# Fitting a minibinder to a restriction endonuclease S subunit

A lone tryptophan, on a loop at the start of the chain, sits beside the largely helical site studied here. The target is restriction endonuclease subunit S from Ligilactobacillus murinus, possibly a single domain of it, and the binder is a 72-residue minibinder. Nothing was measured: structures were computed, and each outcome expresses how a structure prediction model judged that variant's interface.

Target sequence: AWELRKLGDIVKWKKGRKLTKAVINECGKGNEVIHYADLYKFAPVIENGIHWSVSEEGTLIPKNSLLFPMSDVTPGGLARTTTITKNNVRAGGDILIGTIKNGISAQFLSYYINLYYRDIIPLVTGTTVRHINSNDLNSLNTIIPNEKEQKYVKNYFNIIENLITLHQRIEKISS

Starting binder: RRLTSADAARELRSFAFSEFRRAPSNGDFDGFRDRLQSPRAFRDYLRRRGYDSRDADRHFRDVQDDFLRRFR

Here is the predicted structure of the unmutated complex.
């Protein structure tokens, strides 16, 4: 049977730091980094981001980690997460880094959270959601299958998301 | 309503999500897997969404063949 787990029971939290727009670039110089606003552009699972830095600022993202934006760039925009499969990527300020315990896949959880909790806004109360912290996320319920089942689910959605991205690229080229 | 390739990809994601939503409460991964692999289940889903399901099998086979090659 699939097991009910609170996110807070399976995650260790860190925060990104620094890496303002003044020290990041789009031309591939330095190592890959993630600015909090980038997270609003990403699929649930990515291999590569869109920014680099020659600076050594930022927090190194551990393997098997979820990234949540802490700051709202659009109304209702805080209810999303991404995991990056590439190593040696650093996270900037206003990013929560949630490293997931062994035996549970961050890729599976990213698909799960994005599909079930798109509307996290009701969980983060108030008239305007401006900021999400780890305590808000700790209360999220997840339903976790075994490792083989997690792998099946994440791989199936990876293929579907790649197909969607391909069609988006084709539409852009045609326009 | 006609099913474009772009619509098919998005509807397949929605179908897979719909099937995934059911699986946790039943603990039935095999049923979930079997329905995800069923072109009939996808056609039925598309009809409920108002689509002409004529091209559904082609789009489904494209995704399923790629998946089966990787994860047999």
């Amino acid at each position: 049977a699939w097991e009910l787990r609170k996110l807070g029971d399976i995650v260790k939290w860190k925060k990104g730091r620094k890496l303002t727009k003044a020290v990041i670039n789009e031309c591939g110089k330095g190592n890959e980094v993630i600015h909090y606003a980038d997270l609003y552009k990403f699929a649930p699972v990515i291999e590569n981001g869109i920014h680099w830095s020659v600076s050594e600022e930022g927090t190194l993202i551990p393997k098997n980690s979820l990234l949540f934006p802490m700051s709202d760039v659009t109304p209702g925009g805080l209810a999303r997460t991404t995991t990056i499969t590439k190593n040696n990527v650093r996270a900037g300020g206003d990013i929560l880094i949630g490293t997931i315990k062994n035996g549970i896949s961050a890729q599976f959880l990213s698909y799960y959270i994005n599909l079930y909790y798109r509307d996290i806004i009701p969980l983060v109360t108030g008239t305007t959601v401006r900021h999400i912290n780890s305590n808000d996320l700790n209360s999220l319920n997840t339903i976790i299958p075994n490792e083989k089942e997690q792998k099946y689910v994440k791989n199936y959605f990876n293929i579907i998301e790649n197909l969607i991205t391909l069609h988006q690229r084709i539409e852009k080229i045609s326009s | 309503r006609r099913l474009t390739s772009a619509d098919a990809a998005r509807e397949l994601r929605s179908f897979a999500f719909s099937e995934f939503r059911r699986a946790p409460s039943n603990g039935d991964f095999d049923g979930f897997r079997d329905r995800l692999q069923s072109p009939r289940a996808f056609r039925d889903y598309l009809r409920r969404r108002g689509y002409d399901s004529r091209d559904a099998d082609r789009h489904f086979r494209d995704v399923q063949d790629d998946f089966l090659r990787r994860f047999r």

Throughout, Trp2 and residues numbered above 100 belong to the target, and all others to the binder. The starting design met the target with helices 1, 2 and 4. Each round edited the current lead, the best design up to that point, and was compared with it.

## Round 1: A9T and F17I

In helix 1, Ala9 lay against the target's Leu163 and Ile164, and Phe17 against Leu115. With both replaced, the ranking was essentially unchanged, and the starting design remained the lead. Thr9 added a hydrogen bond to His167 and Ile17 reached Phe157, but these extra contacts brought no net predicted benefit.

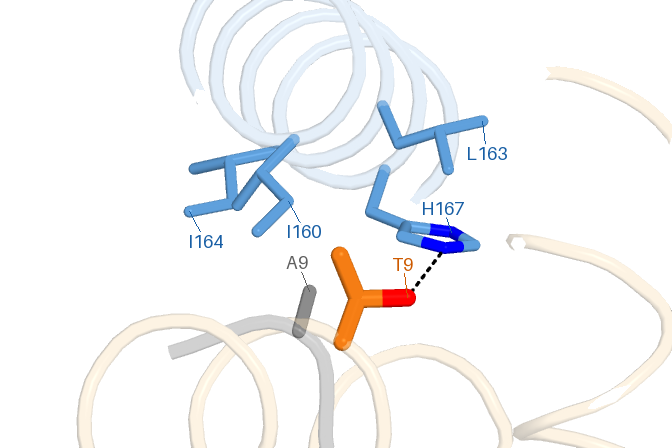
A9T near target Ile160, Leu163, Ile164 and His167, with the old side chain gray, the new one orange and target residues blue. Throughout, dashed lines are the polar contacts of just the one model drawn; only those that persist from model to model count as bonds in the text.

## Round 2: A9E, R13Q, F20L and L36N

Besides Ala9, this round changed Arg13, which lay along Ile160 and Ile164 and formed a salt bridge with Glu161; Phe20, set among Trp2, Phe108, Tyr112, Tyr116 and Val153; and Leu36, which touched Tyr156 from helix 2. The variant ranked far lower and was discarded. It could not be placed reliably on the target. Losing the salt bridge while putting polar groups against hydrophobic surface may have been responsible.

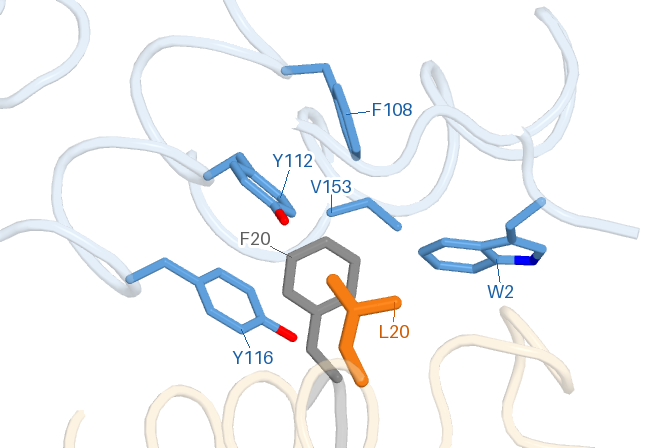
F20L, laid onto the earlier pose, among target Trp2, Phe108, Tyr112, Tyr116 and Val153.

## Round 3: F60R and R70F

In helix 4, Phe60 grazed Tyr156 and Arg70 rested on Ile159. Exchanging their residue types was predicted to be tolerated, leaving the lead as it was. Arg60 found no stable partner and Phe70 only brushed Ile159, suggesting that neither original side chain was essential.

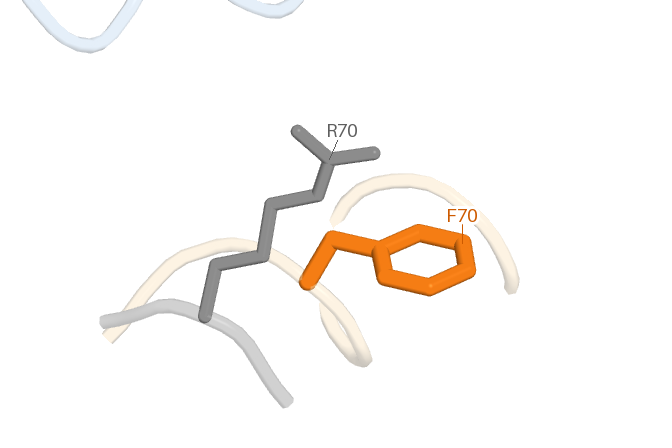
R70F, with the old binder laid onto the new pose and no target residue close enough to draw.

## Round 4: L12M, R13F, P24R and F32V

Leu12 skimmed Tyr156 and Ile160, Arg13 paired with Glu161, Pro24 touched Trp2 and Ile143, and Phe32 covered Tyr152 and Val153. The modelled interface deteriorated sharply, and the edits were dropped. Met12 and Phe13 made hydrophobic contacts and Arg24 paired with Asp119, but the Glu161 bridge was gone, Val32 lost steady contact, and Phe20 left Phe108 and Tyr112. These losses probably outweighed the gains.

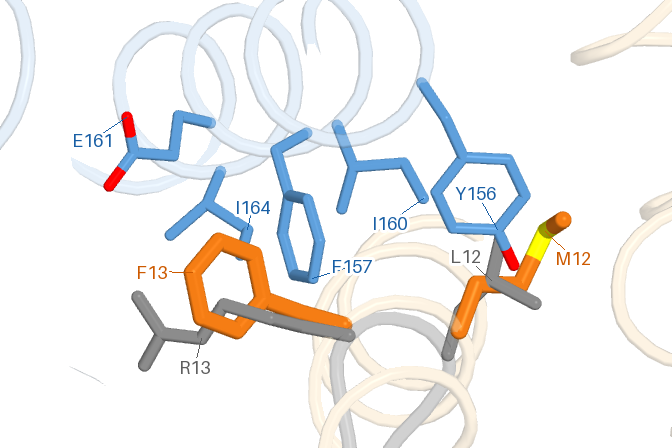
R13F and L12M beside target Tyr156, Phe157, Ile160, Glu161 and Ile164.

## Round 5: F17L

Phe17, whose ring touched Leu115, was edited alone. The change was predicted to boost binding, and this variant became the current lead. Leu17 contacted both Leu115 and Phe157, perhaps fitting between them better than a rigid ring. Isoleucine had reached the same pair without benefit in round 1, so either exact shape mattered or A9T had masked a gain.

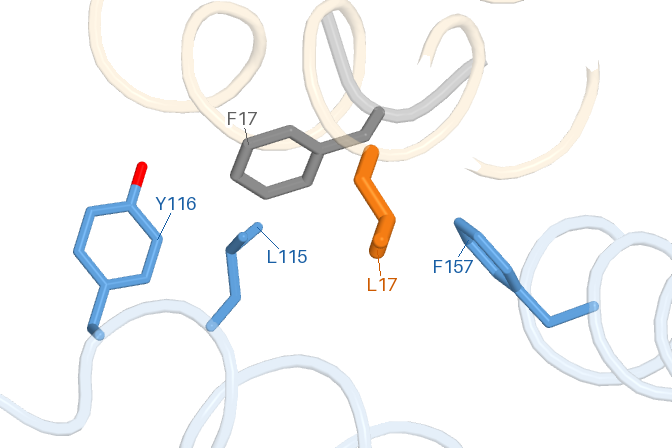
F17L near target Leu115, Tyr116 and Phe157.

## Round 6: R10K, A23V, L36R and V63Q

Arg10 touched Ile164, Ala23 touched Trp2, Leu36 lay on Tyr156, and Val63 was at the fringe of Leu163. Together, the replacements were predicted to be severely damaging and were not kept. No trustworthy bound arrangement emerged. A charged arginine may have suited the Tyr156 contact poorly, although the other edits could equally have contributed.

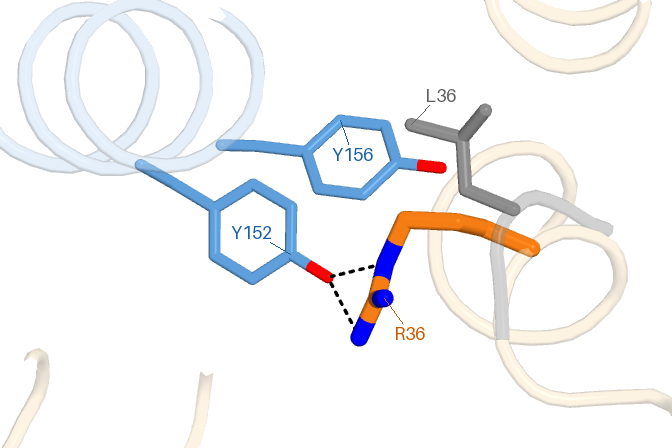
L36R beside target Tyr152 and Tyr156.

## Round 7: L17S and F20M

Leu17 spanned Leu115 and Phe157, while Phe20 now nestled among Trp2, Phe108, Tyr111, Tyr112, Leu115, Val153 and Phe157. The variant ranked about level with the lead and did not replace it. Ser17 kept only Leu115. Met20 gave up Trp2 and Tyr111 but retained the rest of the pocket and made a backbone hydrogen bond to Tyr116. A flexible hydrophobic chain could apparently stand in for the ring.

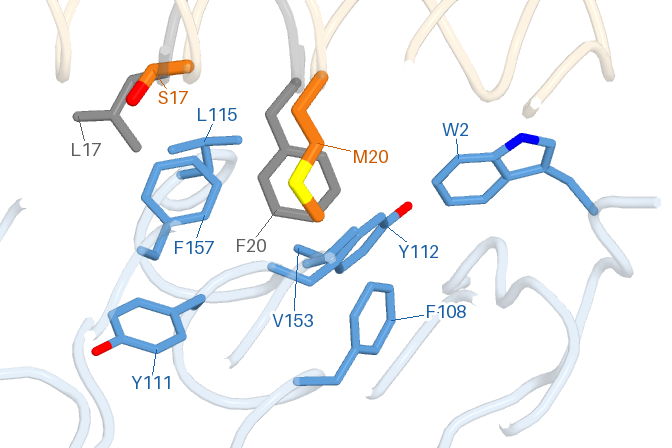
F20M and L17S with target Trp2, Phe108, Tyr111, Tyr112, Leu115, Val153 and Phe157.

## Round 8: L17I, F29V, F67Y and R70Y

Along with Leu17, the edits replaced Phe29, which lay against Trp2, Glu149, Tyr152 and Val153; Phe67, against Tyr156 and Ile159; and Arg70, against Ile159. Predicted binding was greatly diminished, so the lead stood. The model could not settle on a complex. Since Ile17 and an aromatic residue at 70 had been tolerated earlier, the smaller Val29 or the hydroxyl of Tyr67 seemed likelier causes.

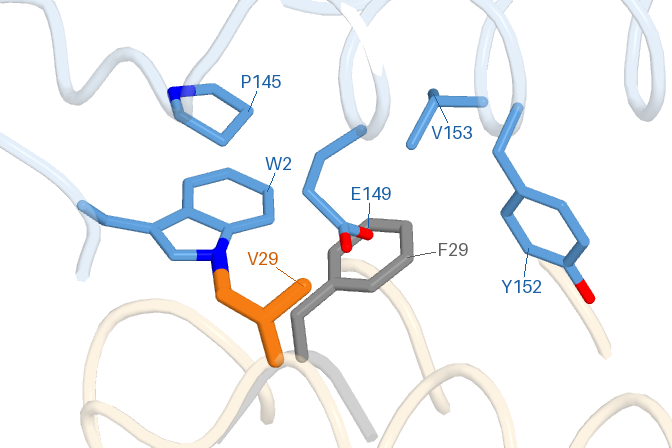
F29V near target Trp2, Pro145, Glu149, Tyr152 and Val153.

## Round 9: S5R

Ser5, near the start of helix 1, hydrogen-bonded to His167. Arginine left the modelled interface about as good as before and was not adopted. It still touched His167 but lacked the hydrogen bond, which therefore seemed dispensable.

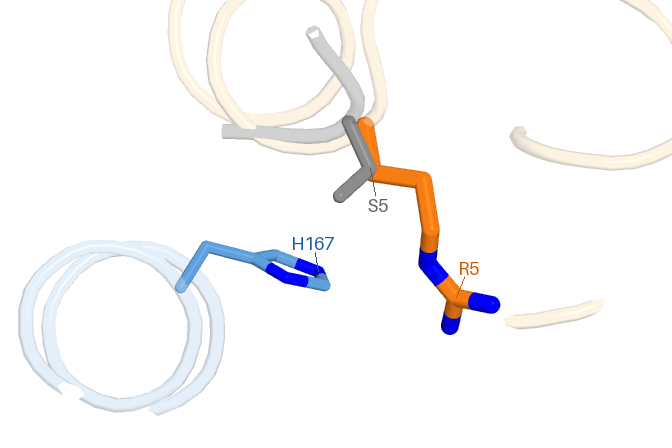
S5R next to target His167.

## Round 10: F20K and L36F

Phe20 filled the aromatic pocket, and Leu36 met Tyr156 through packing and a backbone hydrogen bond. This pair ranked far below the lead and was abandoned. No dependable pose was obtained. Burying lysine's charge in a hydrophobic pocket would be costly, though a bulky ring at 36 may also have interfered.

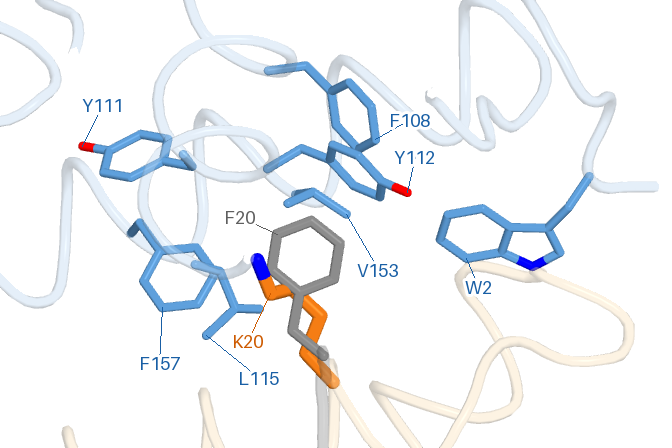
F20K, laid onto the earlier pose, among target Trp2, Phe108, Tyr111, Tyr112, Leu115, Val153 and Phe157.

## Round 11: F32L

Phe32, in helix 2, rested on Val153. Leucine was predicted to be tolerated without advantage, and the lead was retained. Leu32 only grazed Trp2 and Val153, and Phe29 lost its contacts with both. The ring at 32 thus appeared unnecessary when a sizeable hydrophobic residue took its place.

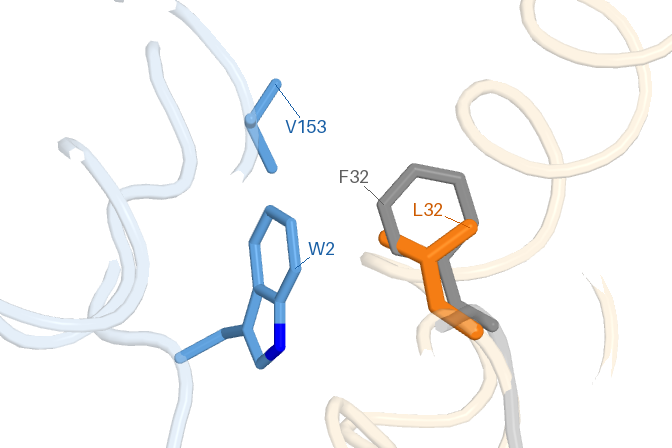
F32L near target Trp2 and Val153.

## Round 12: P24T and D66R

Pro24, at the end of helix 1, touched Trp2 and Ile143, while Asp66 in helix 4 had glancing contact with Leu163, Leu166 and His167. The modelled interface improved, and both edits entered the current lead. Thr24 kept Trp2, exchanged Ile143 for Tyr112 and Tyr116, and hydrogen-bonded to Tyr116. Arg66 lay against Leu163, which its long aliphatic stem plausibly suited better than a short carboxylate. Either edit could have supplied the gain.

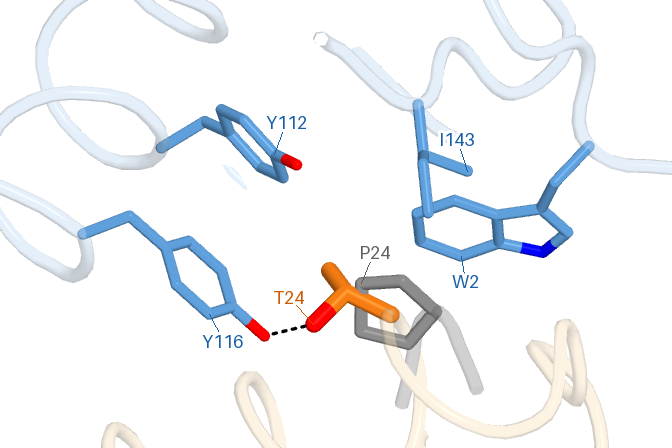
P24T with target Trp2, Tyr112, Tyr116 and Ile143.

## Round 13: R10I and F29Y

Arg10 now only skirted Ile164, and Phe29 contacted Trp2, Glu149 and Tyr152. The variant ranked lower and was set aside. Ile10 packed against Ile164 and Tyr29 kept the same partners, so the contacts did not explain the decline.

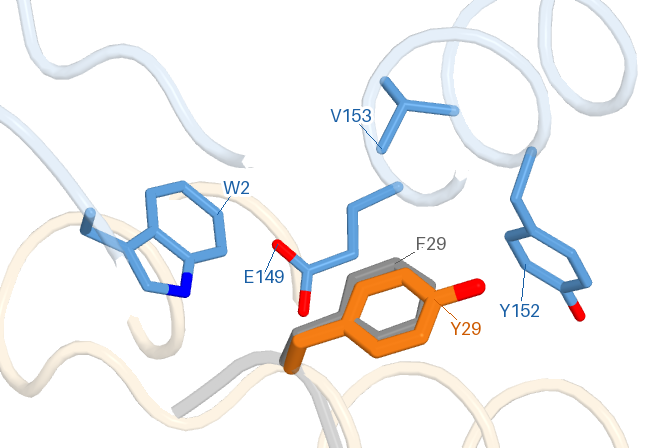
F29Y beside target Trp2, Glu149, Tyr152 and Val153.

## Round 14: F29V and F32W

These helix 2 phenylalanines shared Tyr152, with Phe29 also touching Trp2 and Glu149, and Phe32 touching Val153. Replacing both was predicted to diminish binding greatly, and neither edit was retained. Val29 reached only Trp2, while Trp32 contacted Trp2, Tyr152 and Val153. The larger ring at 32 seemingly could not make up for the one lost at 29, and may itself have fitted poorly.

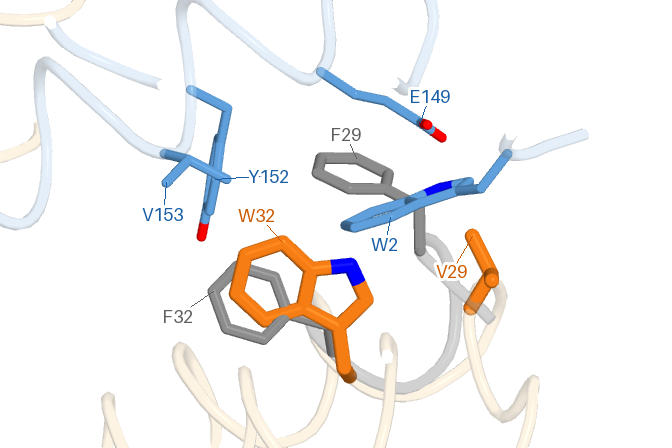
F32W and F29V with target Trp2, Glu149, Tyr152 and Val153.

## Round 15: A6T, R10W, R66Y and R70V

Ala6 touched His167, Arg10 bordered Ile164, Arg66 lay on Leu163, and Arg70 on Ile159. The modelled interface deteriorated, leaving the lead in place. Thr6 hydrogen-bonded to Glu171, Trp10 met Ile164, and Tyr66 and Val70 both touched Ile159. The contacts offered no clear cause, though this variant, like that of round 13, traded Arg10 for a hydrophobic residue.

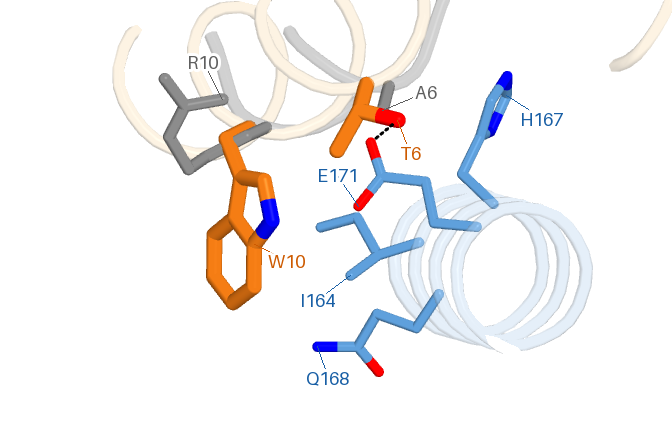
A6T and R10W near target Ile164, His167, Gln168 and Glu171.

## Round 16: R21H and R33K

Arg21 lay over Leu115 and Tyr116 and hydrogen-bonded to the Leu115 backbone, while Arg33 rested on Tyr152. The ranking hardly moved, so the arginines stayed. His21 and Lys33 preserved the packing, although the hydrogen bonds at 21 were lost. Covering these residues may have mattered more than bonding to them.

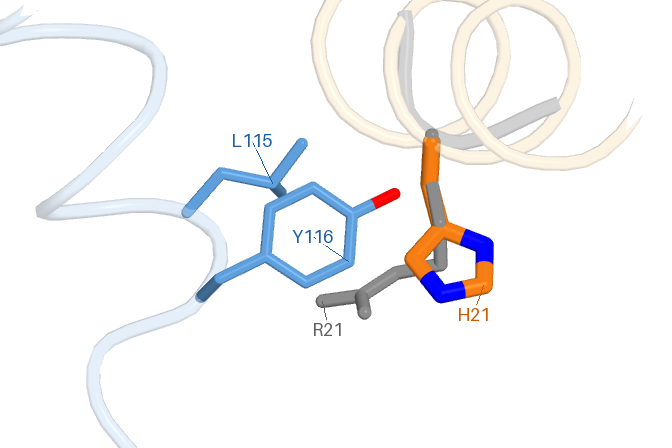
R21H beside target Leu115 and Tyr116.

## Round 17: A6L, A9L, F67L and F71L

Ala6 touched His167, and Ala9 sat loosely by Ile160, Leu163, Ile164 and His167. In helix 4, Phe67 contacted Tyr152, Asn155, Tyr156 and Ile159, and Phe71 contacted Asn155. The leucines were together predicted to be advantageous and became part of the lead. Leu6 spread over Ile164, His167, Gln168 and Glu171, and Leu9 packed against Leu163, Ile164 and His167. Leu67 kept its predecessor's partners, while Leu71 shifted to Lys151 and Tyr152. Filling space left by the alanines was a plausible reason, but no edit was tested alone.

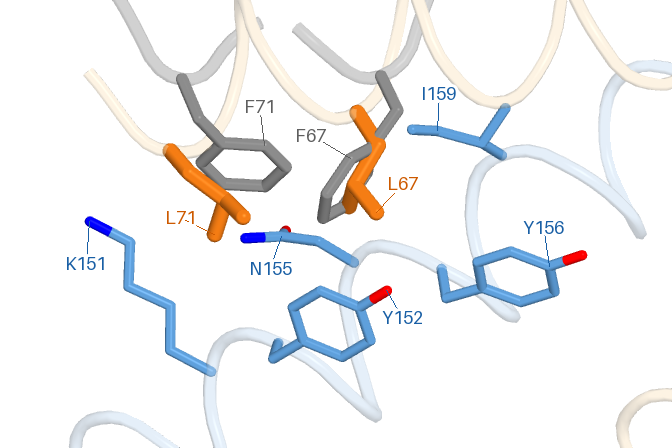
F67L and F71L with target Lys151, Tyr152, Asn155, Tyr156 and Ile159.

## The resulting design

The round 17 variant was the best overall. Carrying A6L, A9L, F17L, P24T, D66R, F67L and F71L, it ranked far higher than the starting design, and its interface was predicted with confidence.

Final binder: RRLTSLDALRELRSFALSEFRRATSNGDFDGFRDRLQSPRAFRDYLRRRGYDSRDADRHFRDVQDRLLRRLR

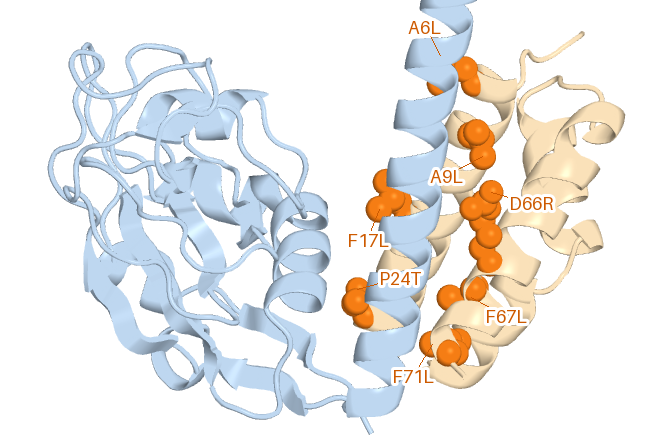
The final complex, with the target pale blue, the binder pale orange and side chains that differ from the start as orange spheres.

## What the predictions favor

The predictions favored a mostly hydrophobic binder face. Position 20 suited phenylalanine or methionine in the target's pocket around Phe108, Tyr112 and Val153. Beside it, leucine at 17, against Leu115 and Phe157, gave the only gain traceable to a single edit. Helix 2 did best with phenylalanine at 29 by Trp2 and Tyr152, phenylalanine or leucine at 32, and leucine at 36 on Tyr156. Leucines at 6 and 9, near Ile164 and His167, and at 67 and 71, near Tyr152, were favored as a group.

The favored polar residues also offered packing surface: Arg13 paired with Glu161, Thr24 bonded to Tyr116, and Arg66 lay along Leu163. Positions 5, 21, 33, 60 and 70 accepted some substitution.

The predictions argued against a charge at 20, shrinking Phe29, and replacing Arg10, Arg13 or Leu36, although each warning rested on combined edits. Extra hydrogen bonds or salt bridges did not by themselves ensure better predicted binding, particularly when hydrophobic packing was lost.